Nanobody swaps against a HIRAN domain-containing protein

A loop phenylalanine sat among the strand and helix residues of the site on the target, a HIRAN domain-containing protein from Cytophagales. Every structure and binding outcome here came from prediction, not measurement.

Target: MPKTSDSLILLECLVAGTTHRPGLREFEPQLKAGQRLALQREADSAYDDWAVKVLTEGAEPFWLGYLPEGHNETVARMLDAGFPLTGRLTHKAWEDEWLHLEIEVLMPR

Starting nanobody: EVQLVESGGGLVQAGGSLRLFCAASGFTFSTAEMAWLRQAPGKRREWVAMILSGGRAYYADSVKDRFTISRDNAKNTVSLQMNSLKPEDTAIYFCAALTTSSGRIRYAKVHWGQGTQVTVSS

Predicted starting complex, target first:
Amino acid sequence: MPKTSDSLILLECLVAGTTHRPGLREFEPQLKAGQRLALQREADSAYDDWAVKVLTEGAEPFWLGYLPEGHNETVARMLDAGFPLTGRLTHKAWEDEWLHLEIEVLMPR
Amino acid sequence: EVQLVESGGGLVQAGGSLRLFCAASGFTFSTAEMAWLRQAPGKRREWVAMILSGGRAYYADSVKDRFTISRDNAKNTVSLQMNSLKPEDTAIYFCAALTTSSGRIRYAKVHWGQGTQVTVSS
């Protein structure tokens, strides 16, 4: 029974841009609530100086989308500073063609 | 207005010790997560240590077992004890605070101090 409150949670959000991920509908059954997610800084983005991609872990990561623009700066700056941040999938649900992926961004342990 | 003021920097010989302090104001200190970061010449700013509001501390591998972060909630200060200093520890050291936004989306906001110079000579 998890009782820890020692984890640093930096952001609770929906993954942005899931509707633009080719193959996500077919991949979605492999996603499990509670799984770890990788965060990848996209420092060279022409669209968002603070862009952070959200992906599955493993040898062949699946690109799920981005942290939401406007709420991603702290995470981006902490990733740039080398903090060991990860994501955790907390909930998934379909609304029509939109896959809602609720996640937390945290410093593990 | 959040304010973080670092002090305690200076010149020290390799193998020596130094203690940094950060005085904080303008937010609820006891519930904030506090950190130290550093920026060496020509390098990106990197994290050094973090202490959660509950007291759990985290350290970058490069300083683990040599540096100790601590906090004093009564004085609104965070400190960094640096032992066994090496020339590669030379950097500007910054205090940081993480505070939680209000509103529908809960997220942390980071605030930085101005920094204090630490120079370790061989």

Numbering ran sequentially along each chain, not by an antibody scheme. At the start, the binder's CDR3 paired backbones with target strand residues L10 and E12, while its framework W47 lay against target F83.

Step 1 was T100W/Y107D in CDR3. T100 had no lasting contact, and Y107 touched target L11 and H71. Predicted binding improved, and this became the baseline. W100 covered target L8 and L10, while D107 kept the L11 contact and hydrogen-bonded to H71. Burying leucines under an indole plausibly helped, though neither swap was tested alone.

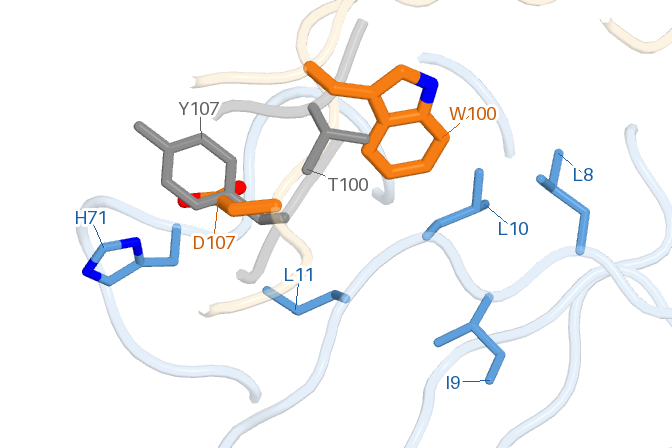
Y107D/T100W by target L8, L10 and H71, with old side chains gray, new ones orange and target residues blue. Each close-up shows one of several predicted models, with close polar atoms joined by dashes; the text goes by what most predictions agree on, which may be fewer bonds.

Step 2, A35Y/R106G, replaced a CDR1 alanine that grazed target F83 and a CDR3 arginine that lay along target I9, L11 and E12, pairing backbones with E12. Modelled binding was far looser than the baseline's. No reliable pose emerged. Glycine may have slackened the paired strand, or tyrosine may have lacked room.

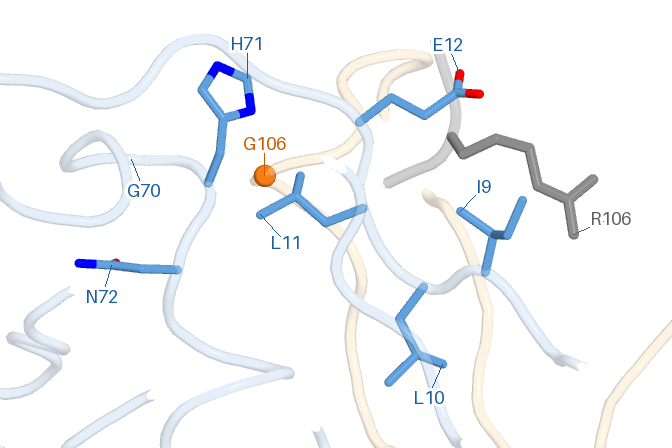
R106G laid onto the earlier pose, near target I9, L11 and E12.

Step 3, E33W/R106Y, changed the same arginine and CDR1's E33, which touched target L8. The binder's hold was predicted to loosen greatly. The variant could not be placed with confidence, so crowding by either new ring remained a guess.

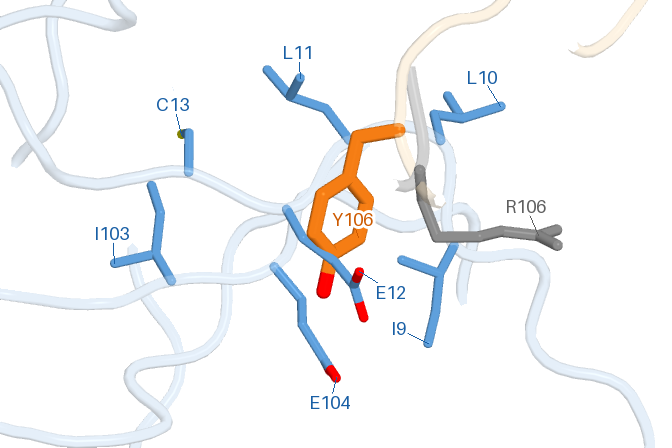
R106Y laid onto the earlier pose, near target L11, E12 and C13.

Step 4, W100D/I105G, took the indole off target L8 and L10 and a CDR3 isoleucine off target E12. In the model, the target was bound far worse than by the baseline. The pose was uncertain, but a carboxylate would suit leucines poorly, and glycine could make the loop floppier.

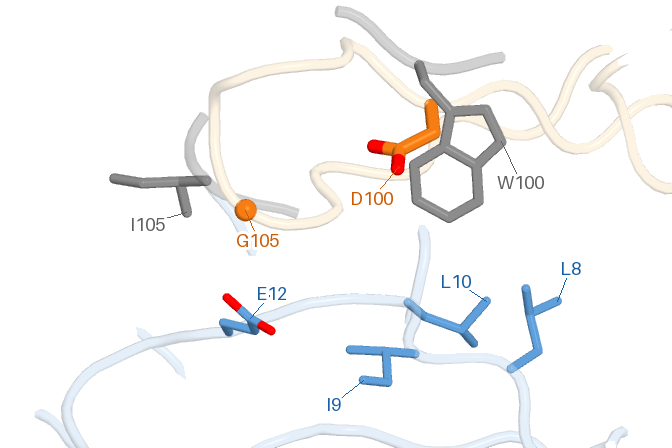
W100D/I105G with target L8, I9, L10 and E12.

Step 5 was E33W/Y58I. E33 touched target L8, while CDR2's Y58 rested on target M107 and hydrogen-bonded to the D6 backbone. The variant was expected to bind much less tightly. No dependable pose showed why. Isoleucine could not supply that hydrogen bond, though E33W, shared with step 3, was also suspect.

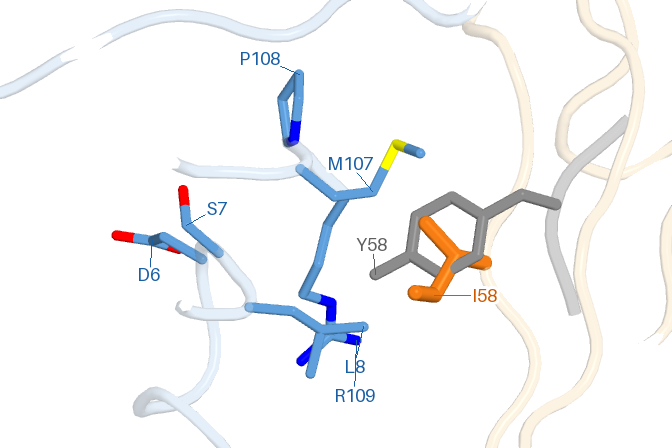
Y58I with target D6, M107 and R109.

Step 6, D107F/V110M, changed the aspartate at target L11 and H71 and a CDR3 valine on target helix residues T74 and R77. Computed binding grew stronger, and both swaps entered the baseline. F107 lay against target H71, and M110 reached target M78 and F83 while keeping a backbone hydrogen bond to T74. Added nonpolar contact from either could explain the gain.

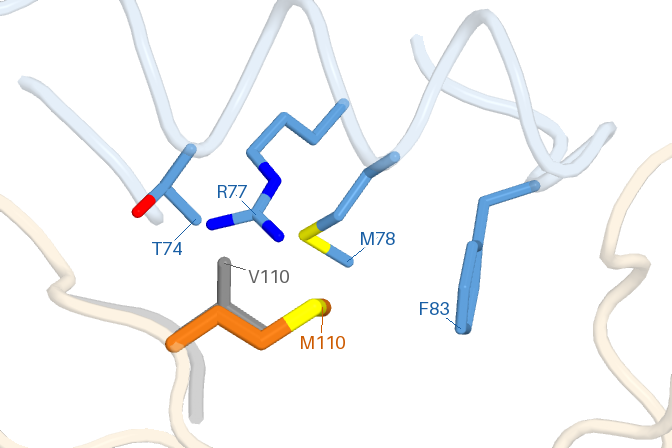
V110M with target T74, R77, M78 and F83.

Step 7, A57P/S102G, altered CDR2 and CDR3 residues that had no regular partner on the target. Predicted binding was essentially untouched, and the baseline stayed. The new residues made no lasting contact either, which probably explained the tolerance.

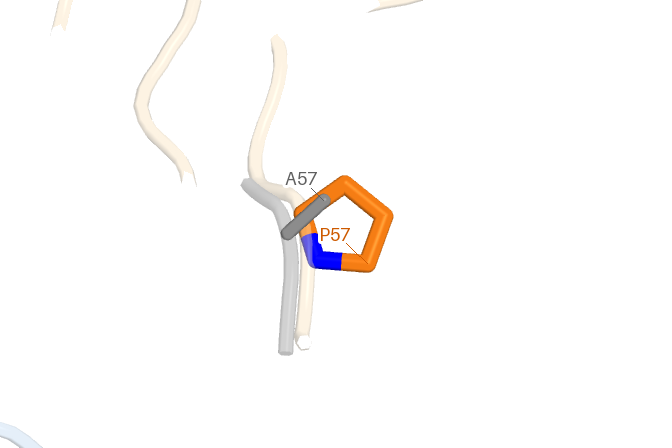
A57P, with no target residue near enough to draw.

Step 8, E33M/F107Y, changed the binder's contacts with target L8 and H71, respectively. It produced far looser modelled binding than the baseline. Both new residues kept those partners, and binder M50 gained target M107, so the contacts did not explain the drop.

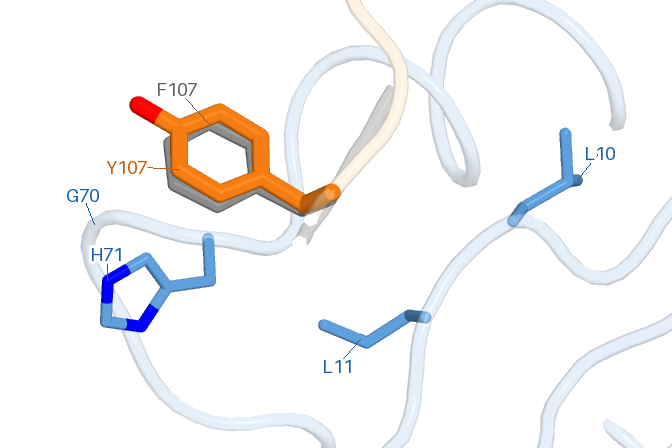
F107Y with target L10, L11, G70 and H71.

Step 9 was W100L/A108L in CDR3. W100 covered target L8, I9 and L10, while A108 paired backbones with L10 and hydrogen-bonded to target T74. The hold was predicted to loosen. L100 only brushed the strand, and L108 lost the T74 bond. The binder shifted, its W47 losing hydrogen bonds to target A81 and G82. Too little bulk at 100 or too much at 108 could have been responsible.

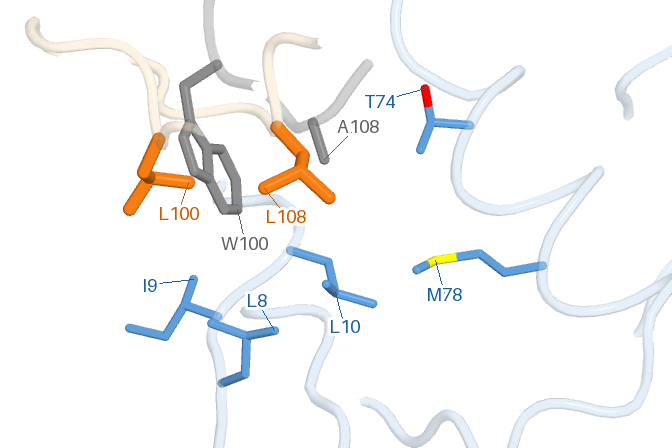
A108L/W100L with target L8, I9, L10, T74 and M78.

Step 10, A57P/M110V, changed the noncontacting CDR2 alanine and the methionine on target M78 and F83. The target was predicted to be bound far better, making this the baseline. P57 had no lasting contact and V110 only skimmed target T74, but the binder settled differently. Its W47 gave up the bonds to target A81 and G82, its E33 met target M1, and its R44 met target D49, despite nearing the like-charged target R41. Proline had brought no gain in step 7 and valine was the original residue, so the benefit perhaps came from the combination favoring this pose.

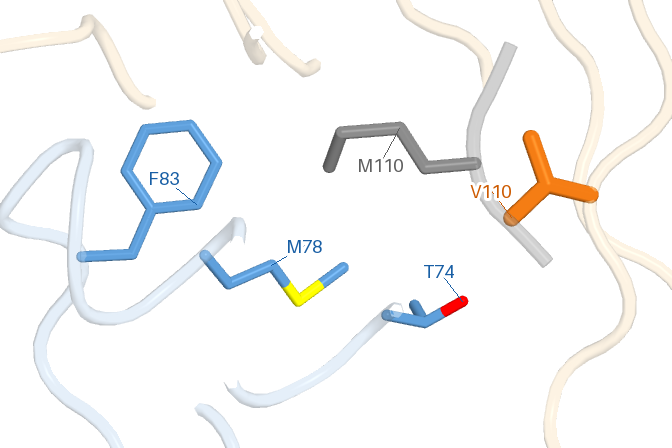
M110V with target T74, M78 and F83.

Step 11 was Y58H/F107D. Y58 now nestled against target F83, P84, M107 and P108, hydrogen-bonding to the P108 backbone, and F107 touched target H71. Predicted binding was badly compromised. H58 touched only target R109, D107 regained target L11 and its bond to H71, and the pose slid toward the older arrangement. The smaller, more polar histidine may have fitted the nonpolar patch poorly, though its effect was not isolated.

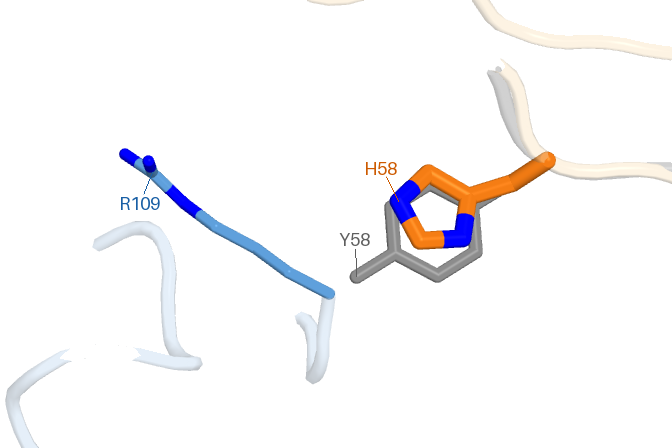
Y58H by target R109, with the old binder laid onto the new pose.

Step 12, Y58M/I105Q, replaced that tyrosine and the isoleucine now resting on target P68 and H71. Computed binding was far looser than the baseline's. M58 touched target M107 and R109, and Q105 hydrogen-bonded to target H71 and the E12 backbone. The pose again slipped back, suggesting that new polar bonds could not replace the lost packing.

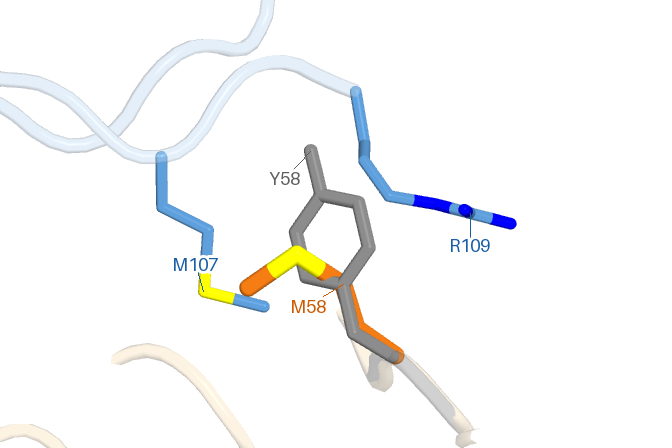
Y58M by target M107 and R109, with the old binder laid onto the new pose.

Step 13 was E33D/R56G. E33 touched target M1 and L8, while CDR2's R56 lay along target R109 and hydrogen-bonded to its backbone. The modelled hold loosened sharply. There was no trustworthy pose, but shortening either side chain might have put its partners out of reach.

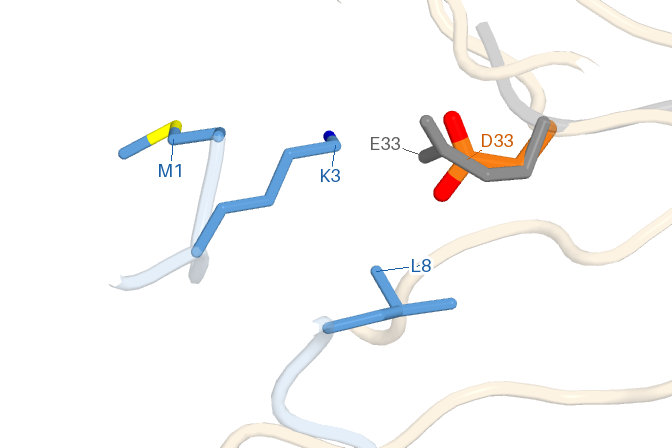
E33D with target M1, K3 and L8.

Step 14, S53R/R56N, changed the same arginine and a CDR2 serine hydrogen-bonded to target K3. The target was predicted to be bound far worse than by the baseline. R53 found no stable partner, N56 only grazed target D6 and R109, and the pose moved back. Arginine may have been repelled by the lysine, or asparagine may have been too short.

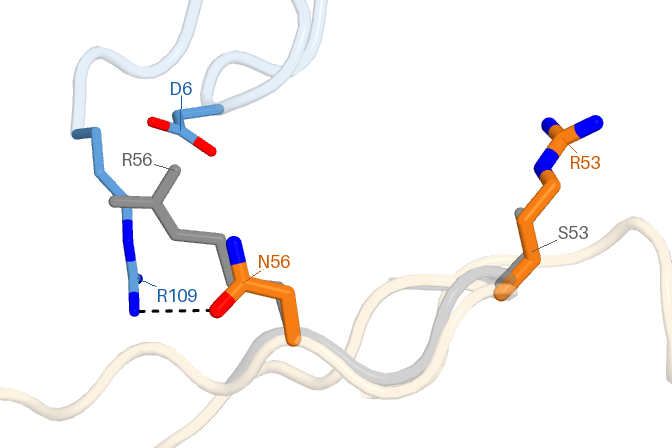
R56N/S53R by target D6 and R109, with the old binder laid onto the new pose.

Step 15, R56K/Y59L, replaced the arginine on target R109 and a CDR2 tyrosine in faint contact with target A81 and F83. The variant was expected to bind about as tightly, and the baseline stayed. K56 still lay on R109 without the hydrogen bond, and L59 brushed F83. Length at 56 therefore seemed more important than that bond.

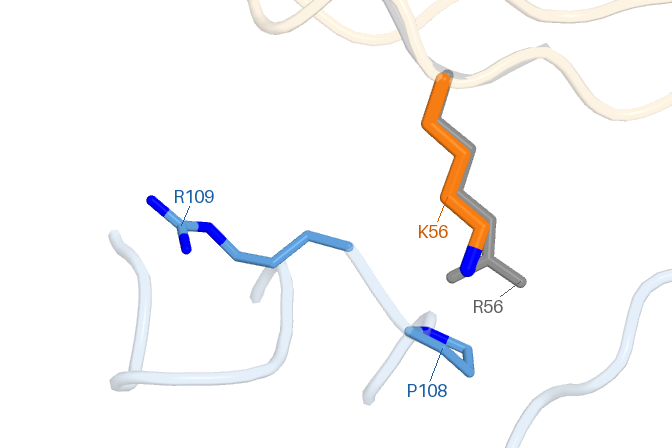
R56K with target P108 and R109.

Step 16, Y58W/I105L, changed the tyrosine in the target's F83 patch and the isoleucine on target P68 and H71. Predicted binding became much weaker. W58 lay on target S7, L8, M107 and R109 as the older contacts returned, and L105 kept target H71 but not P68. Both residues were still hydrophobic, so shape probably mattered.

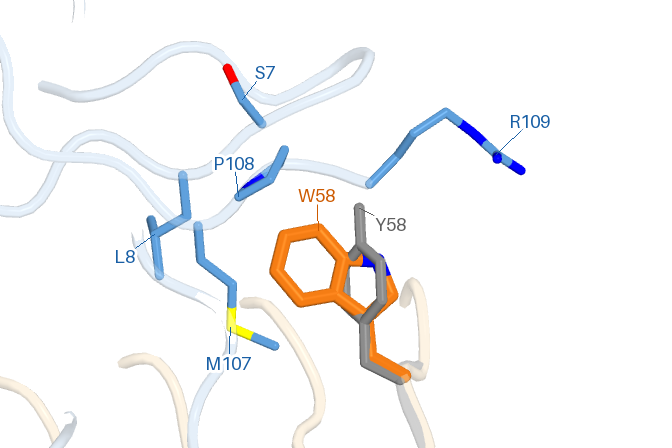
Y58W by target S7, L8, M107 and R109, with the old binder laid onto the new pose.

Step 17, Y58F/F107Y, removed a hydroxyl from the ring bonded to target P108 and added one to the ring on target H71. Modelled binding was severely compromised. F58 touched only target M107 and R109, Y107 stayed on H71, and the pose slipped back. The lost hydroxyl may have anchored the newer pose, but F107Y had also accompanied the large drop in step 8.

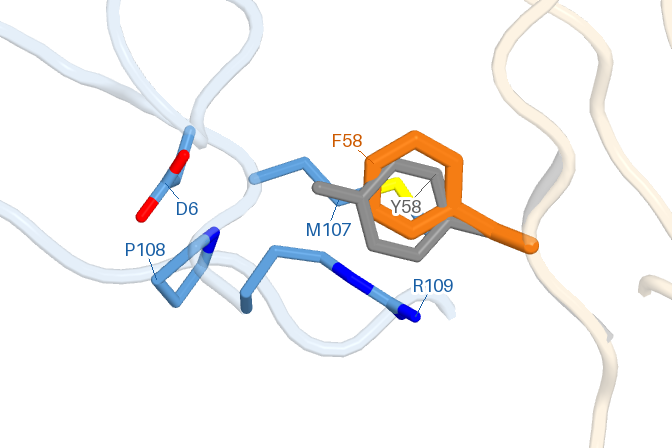
Y58F by target M107, P108 and R109, with the old binder laid onto the new pose.

The best design came from step 10 and differed from the start by A57P/T100W/Y107F. It was predicted to bind far better than the starting nanobody, with a confidently modelled interface.

Final nanobody: EVQLVESGGGLVQAGGSLRLFCAASGFTFSTAEMAWLRQAPGKRREWVAMILSGGRPYYADSVKDRFTISRDNAKNTVSLQMNSLKPEDTAIYFCAALTWSSGRIRFAKVHWGQGTQVTVSS

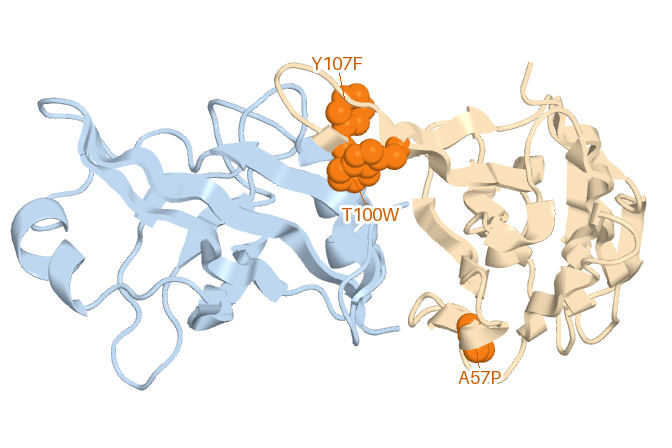
The final complex, with the target pale blue, the binder pale orange and side chains that differ from the start as orange spheres.

Overall, the predictions favored a binder whose R106 and A108 paired backbones with target E12 and L10, with tryptophan at 100 spread over that strand and the target's N-terminus, and nonpolar I105 and F107 against target H71. In CDR2 they favored tyrosine at 58 for the target's F83 patch and P108 backbone, a long basic side chain at 56 along target R109, and a small polar one at 53 by target K3. Binder P57 and V110 accompanied the preferred pose while hardly contacting the target. The changes to avoid, all judged from paired swaps, were replacing binder E33, Y58 or R106, shrinking the side chains at 56 or 100, and putting tyrosine back at 107.